Redesigning a nanobody against a glutamyl-tRNA amidotransferase

The target is a glutamyl-tRNA amidotransferase from the Bacteroidota/Chlorobiota group, and the chain used here may be only one domain of it. Enzymes of this name help make glutaminyl-tRNA by converting glutamate that has been loaded onto the glutamine tRNA. The binder is a nanobody, a single antibody domain of 115 residues that meets its target mainly through three loops, CDR1, CDR2 and CDR3. Numbering is sequential along each chain shown.

Target sequence: MLIETIRKDMQKAKMAKETVKANLLSTLYAEIFTQSKSGKEMTEDDEFKIIRKFIKNADDTIALGVSEEAVTKLNEEKKILEAYLPAQLSKEKIEEIITSLVAEGKTMKEIMPYFKENHNGLYDGRMVSEIVKAKTA

Starting nanobody sequence: EVQLVESGGGLVQAGESLRLSCAASGSISSFFIAGWYRQPPGKQREGVAAIYFGGETYYAESVKGRFAISKANAKNTVYLQMNSLRPEDTAVYYCKVDDEDFDYWGQGTQVTVSS

The predicted pose of the binder on its target:
């Protein structure tokens, strides 16, 4: 579970006096911990969802037209958060998967659910759709 | 689900103050960003202020130093203290909060600042 990694990283950041990172991770840890008390079992995907919400909130705050100093800090926070998310599938890997599925005779209607079922949250759906169209035309 | 009720709007003269409240019904997740947005007459909605769960605040440059966002966690309420109001602050003011899944918007409260 990411919550334990986040807790350890928070403690390291506090000891290293990395104030932005320590405060961010403290807030993230508290949110994940509170969600774990909701009575619903917390999954790793639930933790990723919270992290993506923090990133969205940083973007929304930048859009307020805040100071350059605030923009710099929020962008630093986004980079810290992004490091906890799983690696996205590369275009090359996506093309490899689609090529294999097309060779099996799969169509767009079968390939799009395949990505949702097997690689959910790891790809750009628009990129997948475009590659499928190119390879099945 | 979370429902938001704004209050505290009204008609005031330039230089006066107003305090807007945004009360959330239901349980808000332990971390959320809450914010105030406004839509001036004939213009697009624009951001005003935001407060993070941990208490950190951010302001649009046009209101910095005059407006203060705050929250009372025990009351599930977000406030916007608006001081030194100007006619250009006239707008419908909207509260926005989010939890892990959704953004929630209030219905808005009218603030009118006469010269």
């Amino acid at each position: 579970m990411l919550i334990e990694t986040i807790r350890k990283d928070m403690q390291k950041a506090k000891m290293a006096k990395e104030t932005v990172k320590a405060n961010l991770l403290s807030t993230l840890y508290a949110e994940i911990f509170t969600q774990s008390k909701s009575g619903k079992e917390m999954t790793e995907d639930d933790e990723f969802k919270i992290i993506r919400k923090f990133i969205k909130n940083a973007d929304d705050t930048i859009a307020l037209g805040v100071s350059e100093e605030a923009v710099t800090k929020l962008n630093e926070e986004k980079k810290i958060l992004e490091a906890y998310l799983p690696a996205q599938l590369s275009k090359e890997k996506i093309e490899e998967i689609i090529t294999s599925l097309v060779a099996e005779g799969k169509t767009m209607k079968e390939i799009m659910p395949y990505f949702k079922e097997n690689h959910n949250g790891l790809y750009d759906g628009r990129m997948v759709s475009e590659i499928v169209k190119a390879k099945t035309a | 689900e979370v429902q938001l009720v704004e209050s505290g709007g009204g008609l005031v003269q330039a230089g006066e103050s107003l305090r807007l409240s945004c009360a959330a019904s239901g349980s808000i997740s332990s971390f959320f960003i809450a914010g105030w947005y406004r839509q001036p007459p004939g213009k697009q909605r624009e951001g005003v202020a935001a407060i993070y769960f941990g208490g950190e605040t951010y302001y649009a440059e046009s209101v910095k130093g005059r407006f203060a966002i705050s929250k009372a966690n025990a009351k599930n309420t977000v406030y916007l203290q608006m001081n030194s109001l100007r006619p250009e602050d006239t707008a419908v003011y909207y509260c926005k909060v989010d939890d892990e899944d959704f953004d929630y918007w209030g219905q808005g409260t009218q603030v009118t600042v006469s010269s």

The site is mostly helical and rich in charge. The target's lysines K49, K53, K56 and K73 lie among its acids E31 and D60, with polar Q35, N57 and T61 between them and a less polar patch at L64, A70 and L74. The starting nanobody answers the lysines with acids: in CDR3, D98 and D103 form salt bridges with the target's K53, and D101 pairs with K49, while E56 in CDR2 pairs with K73. Binder Y58, also in CDR2, lies against the target's T61, A70 and L74. All structures and outcomes described here are computed, from modelled interfaces, and none is measured. Each design is compared with the template, meaning the best design so far.

The first design carries F53L + E100L, one mutation in CDR2 and one in CDR3. The calculation strongly favors the pair. In the starting nanobody, F53 has no lasting contact with the target, and L53 does little more than graze the target's E31. At position 100, the glutamate hydrogen-bonds to the target's Q35, whereas the leucine gives that up and lies against K49, I50 and K53. An uncharged side chain may suit this spot better than a carboxylate, but the two mutations arrive together and the gain cannot be divided between them. This design becomes the template.

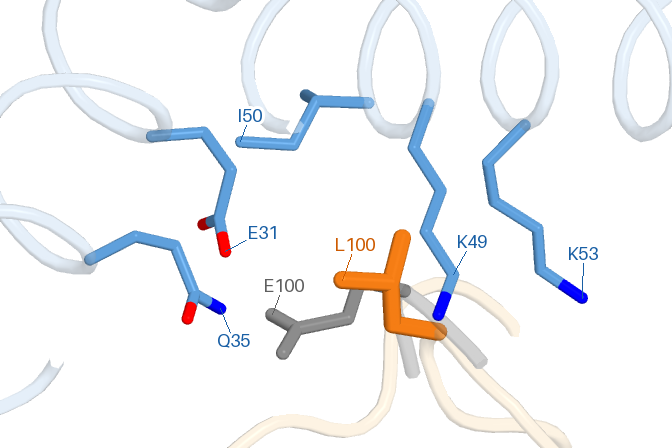
Close-up of E100L, with the old side chain gray, the new one orange and the target's E31, Q35, K49, I50 and K53 blue. Here and below, any dashes link polar atoms that lie close in one sampled model; the description keeps to bonds found in a majority of the models.

The next design makes the mutation D98W in CDR3. It is strongly disfavored by the calculation. In the template, D98 forms a salt bridge with the target's K53 and rests against it, at the price of sitting near the like-charged D60. With tryptophan, the model no longer places the binder dependably on the target. A likely reason is that a bulky, uncharged ring cannot replace an acid beside a lysine. The template is unchanged.

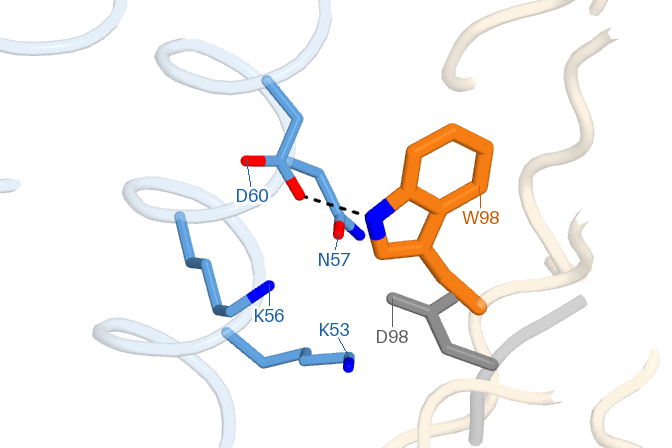
Close-up of D98W, with the target's K53, K56, N57 and D60.

One residue along CDR3, a design carries D99Y. The calculation strongly disfavors this mutation too. D99 touches the target through its backbone, which hydrogen-bonds to the target's K53. Tyrosine has a backbone as well, so the contact is not lost by necessity, yet the modelled complex loses its reliable arrangement. The larger side chain may be hard to fit here, though the contacts alone do not show why. The template stays as it was.

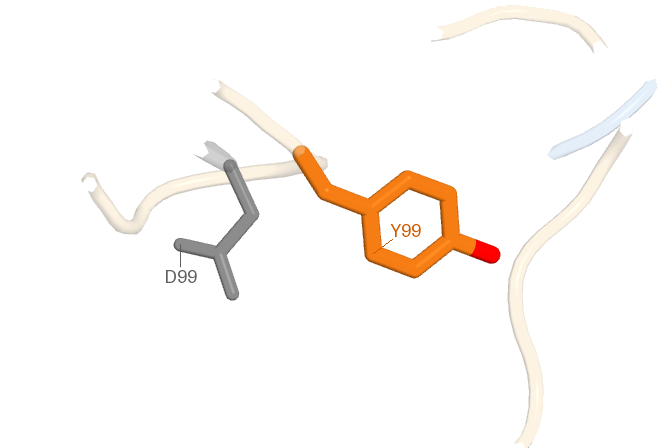
Close-up of D99Y, where no target residue is close enough to be drawn.

In CDR2, the mutation Y52L comes next. It is favored by the calculation. Y52 hydrogen-bonds to the target's T61 and to the backbone of its N57, and also lies against T61; L52 keeps only a light touch on T61. Binder Y58 loses its hydrogen bond to the target's K73 as well. On the other side of the ledger, the neighboring L53 now reaches the target's T27, E31 and F54. The nonpolar contact gained by L53 may outweigh the polar contacts lost. Y52L is carried forward in the new template.

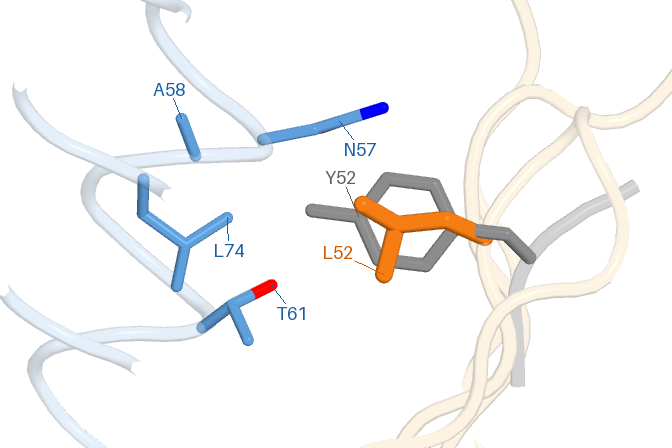
Close-up of Y52L, with the target's N57, A58, T61 and L74.

At that neighboring position, a design makes the mutation L53I. The calculation neither favors nor disfavors it. Leucine lies against the target's T27, E31 and F54; isoleucine keeps E31 and F54 but lets go of T27. The two side chains are equally greasy and nearly the same size, which probably explains the even result. L53 stays in the template.

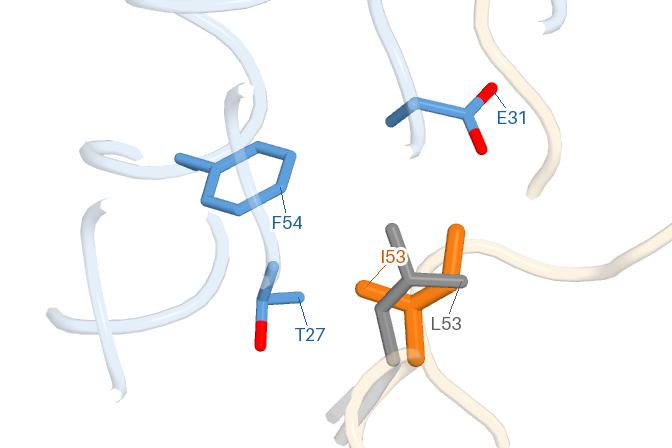
Close-up of L53I, with the target's T27, E31 and F54.

Another design combines E56H in CDR2 with D103W in CDR3. The pair is strongly disfavored by the calculation. In the template, each of these acids forms a salt bridge with a target lysine, E56 with K73 and D103 with K53. With both replaced, the model finds no trustworthy placement for the binder. Losing two negative charges opposite a lysine-rich surface is a plausible cause, but this design cannot say which mutation does the harm. The template is kept.

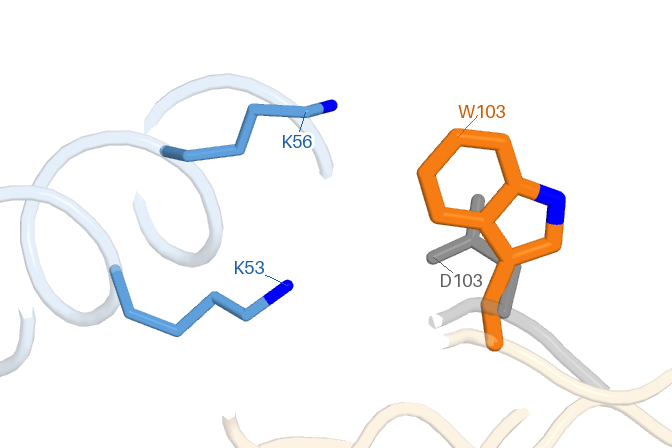
Close-up of D103W, with the target's K53 and K56.

A design then joins Y58F in CDR2 to L100E in CDR3. The calculation strongly disfavors the combination. F58 still lies against the target's T61, A70 and L74, just as Y58 does. At position 100, glutamate restores the hydrogen bond to the target's Q35 and stays against K49, but loses I50 and K53. The contacts change more at 100 than at 58, and a charged side chain may again be the burden there, though the pair leaves this unproven. Neither mutation enters the template.

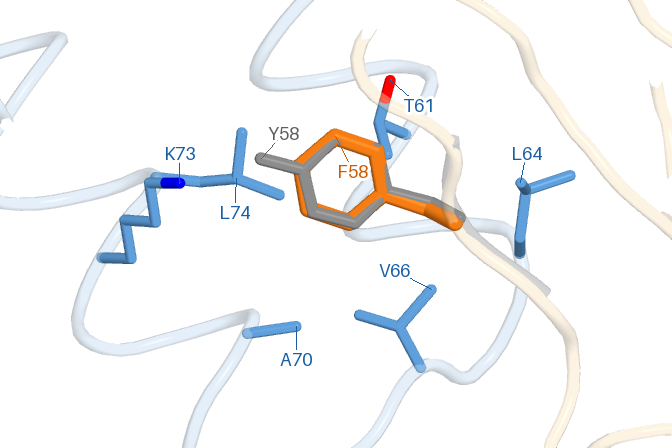
Close-up of Y58F, with the target's T61, L64, V66, A70, K73 and L74.

The mutation L52A returns to CDR2. By the calculation it is neutral. L52 only brushes the target's T61, and alanine has no lasting contact at all. Elsewhere, binder Y58 regains its hydrogen bond to the target's K73, and D98 gains one to N57. Since leucine does so little here, trimming it presumably costs little. The template keeps L52.

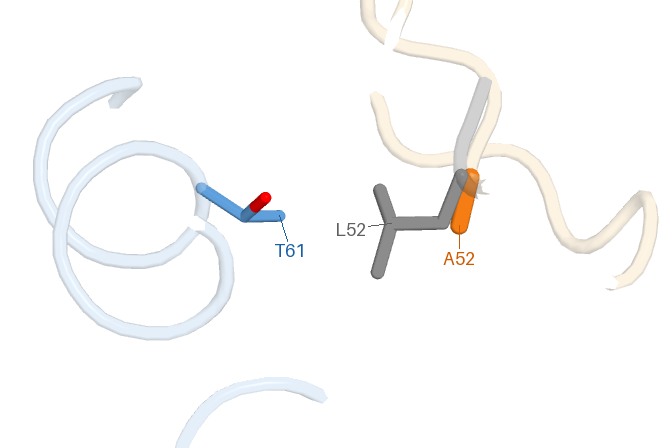
Close-up of L52A, with the target's T61.

Y58F appears again, this time with K96R in CDR3. The calculation sees no real difference from the template. F58 holds the same three target residues as Y58, namely T61, A70 and L74. At position 96, lysine sits near the like-charged K56 of the target; arginine does too, but also forms a salt bridge with D60. Meanwhile binder D103 loses its salt bridge with the target's K53. One ionic contact gained and one lost may roughly cancel. The template is not replaced.

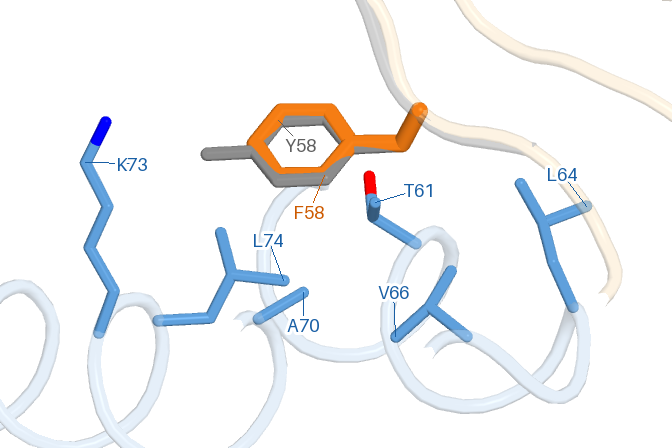
Close-up of Y58F, with the target's T61, L64, V66, A70, K73 and L74.

Also in CDR2, a design carries Y59H. It is scarcely distinguished from the template by the calculation. Tyrosine makes slight contact with the target's G65 and V66, and histidine does the same. This position lies at the margin of the interface, so a change of side chain probably has little to act on. Y59 remains.

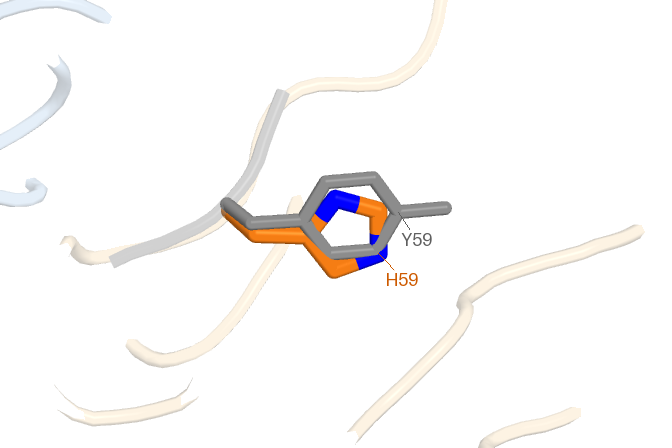
Close-up of Y59H, where no target residue is close enough to be drawn.

A50G, at the start of CDR2, removes a single methyl group. The calculation strongly disfavors it. A50 lightly touches the target's T61 and L64, and G50 keeps only the touch on L64. So small a change in contact does not explain so large a penalty, and the cause stays open. The template keeps A50.

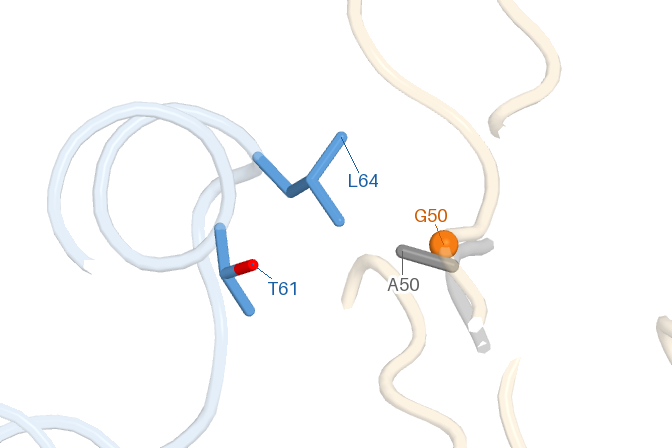
Close-up of A50G, with the target's T61 and L64.

The next design makes the mutation Y58L in CDR2. It meets with strong disfavor in the calculation. Y58 spreads over the target's T61, A70 and L74, and with leucine the modelled complex is no longer dependable. Phenylalanine keeps all three contacts at this position, so the aromatic ring, more than greasiness alone, seems to be what matters. Y58 stays in the template.

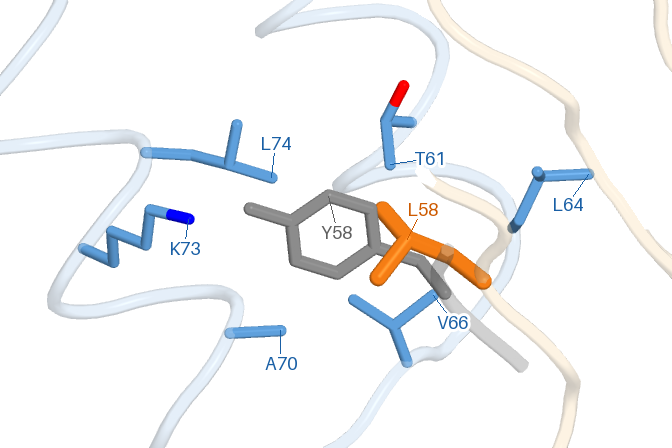
Close-up of Y58L, with the target's T61, L64, V66, A70, K73 and L74.

At position 56 in CDR2, a design carries E56T. The calculation rates it level with the template. Glutamate forms a salt bridge with the target's K73 but also sits close to the like-charged E77; threonine merely skims K73. The attraction and the repulsion may largely offset each other, so that removing the charge changes little. E56 is retained.

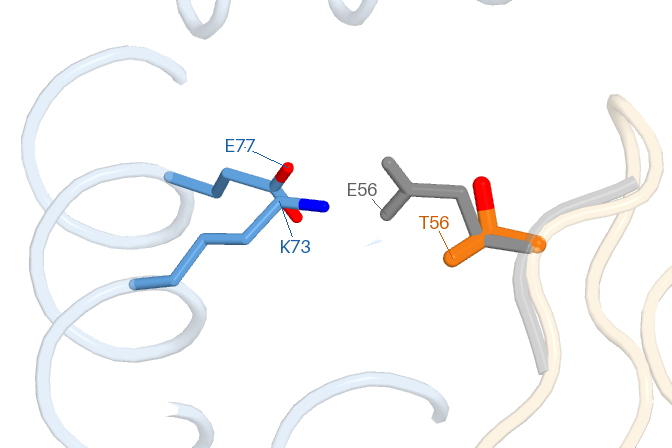
Close-up of E56T, with the target's K73 and E77.

A further design pairs F32D in CDR1 with D98T in CDR3. The pair is strongly disfavored by the calculation. F32 lies against the target's E31, K53 and F54, and its backbone hydrogen-bonds to N57; D32 has no lasting contact. At position 98, threonine loses the salt bridge with the target's K53 and only grazes K53 and N57. Both an aromatic contact and an ionic one disappear, and either loss could be responsible. The template is unchanged.

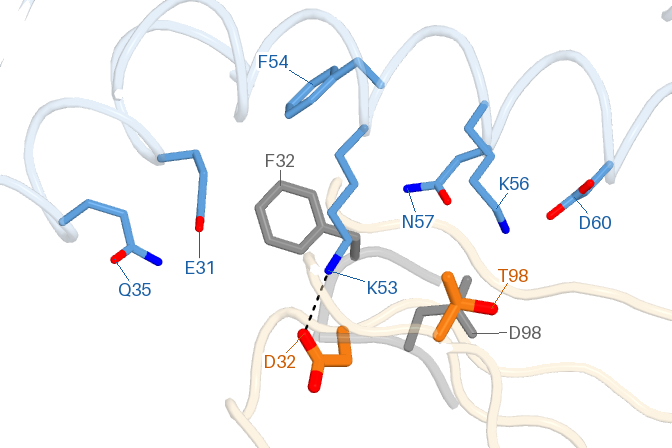
Close-up of F32D and D98T, with the target's E31, Q35, K53, F54, K56, N57 and D60.

In CDR3, L100T is the next mutation. The calculation finds it about equal to the template. Threonine gives up the target's I50 and K53, keeps K49, and hydrogen-bonds to Q35, while binder D98 gains a hydrogen bond to N57. Threonine, like leucine, is uncharged, which fits the idea that position 100 mainly disfavors a carboxylate. L100 is kept.

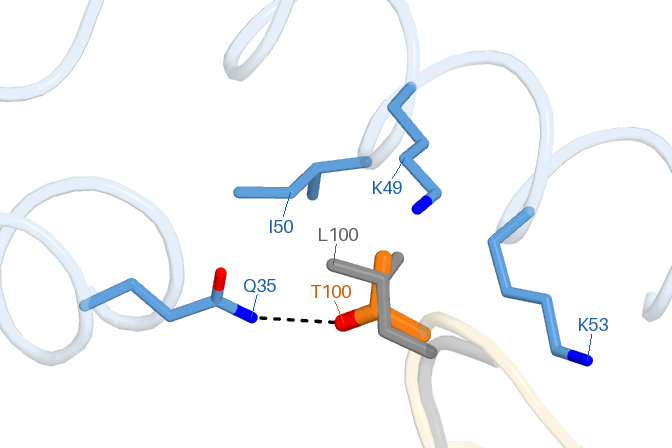
Close-up of L100T, with the target's Q35, K49, I50 and K53.

The mutation I33M falls in CDR1. It is favored by the calculation. I33 lies against the target's N57 alone, while M33 covers N57, D60 and T61. Binder D98 also gains a hydrogen bond to N57, but the same bond appears with L52A and L100T without any advantage. The longer side chain's wider contact is therefore the likelier reason. I33M joins the template.

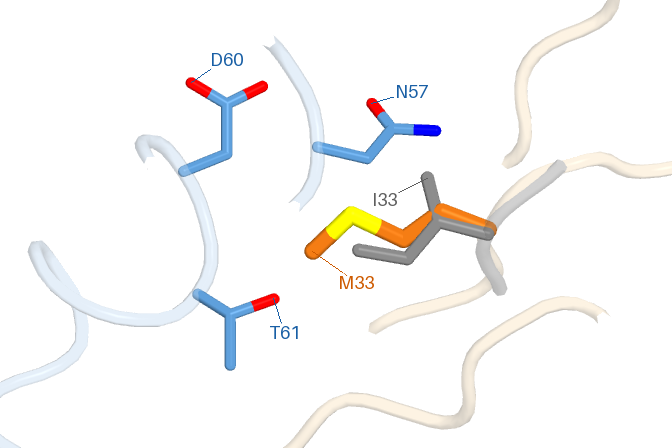
Close-up of I33M, with the target's N57, D60 and T61.

In CDR2, a design carries G54D. The calculation leaves it on a par with the template. Glycine hardly meets the target's T27, whereas aspartate rests against it. One added contact with a small polar residue at the edge of the site is apparently not enough to matter. G54 stays.

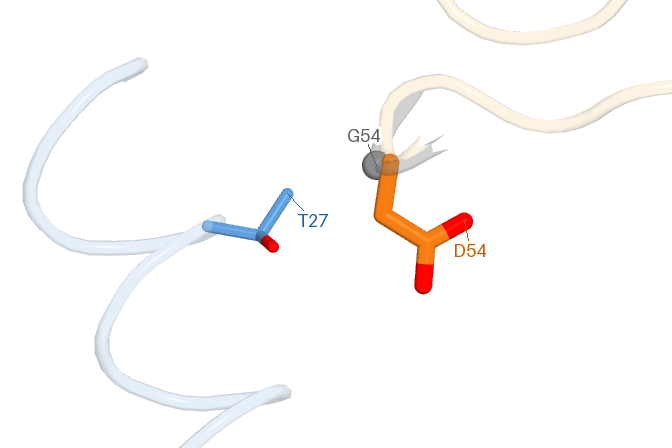
Close-up of G54D, with the target's T27.

The best design is therefore the starting nanobody with I33M + Y52L + F53L + E100L, and the calculation strongly favors it over the start.

Best nanobody sequence: EVQLVESGGGLVQAGESLRLSCAASGSISSFFMAGWYRQPPGKQREGVAAILLGGETYYAESVKGRFAISKANAKNTVYLQMNSLRPEDTAVYYCKVDDLDFDYWGQGTQVTVSS

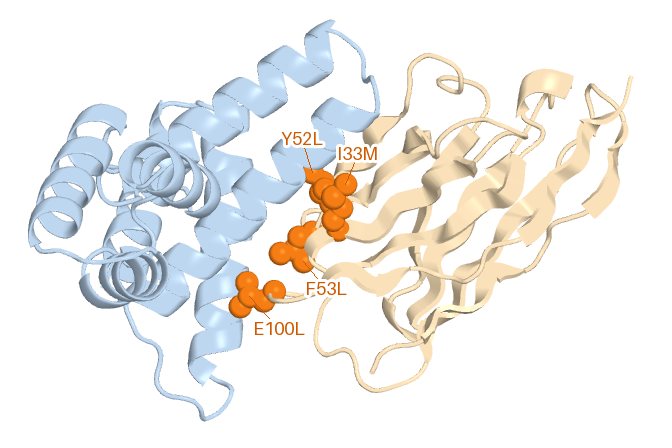
The whole complex, target pale blue and binder pale orange, with the side chains that differ from the starting design shown as orange spheres.

Taken together, the predictions favor a binder that sets acids against this target's lysines and fills the spaces between with well-chosen nonpolar side chains. In CDR3, D98 faces the target's K53, D101 faces K49, and D103 faces K53 and K56. Both designs that replace D98 are strongly disfavored, though one also changes F32. D103 is replaced only alongside E56, and D101 not at all, so their importance is inferred from their contacts. D99 is best left alone, at least where tyrosine is the alternative. The salt bridge from E56 to K73 looks dispensable, since threonine does as well there.

Position 58 calls for an aromatic ring against T61, A70 and L74: leucine fails, while phenylalanine is tolerated in one of its two pairs. Position 33 favors a long, nonpolar methionine over isoleucine. Position 53 accepts leucine or isoleucine against E31 and F54, and position 52 needs no more than a small nonpolar side chain. Position 100 accepts leucine or threonine, while glutamate is found on the losing side of both comparisons, each time with a second mutation present. F32 appears to be a useful aromatic contact with E31, K53 and F54, but its one replacement is also part of a pair.

The predictions advise against a bulky ring at 98 or 99, glycine at 50, and leucine at 58. They also show that a new contact is not always a gain: the added touch on T27 from G54D and the extra hydrogen bonds that come with L52A and L100T bring no predicted improvement.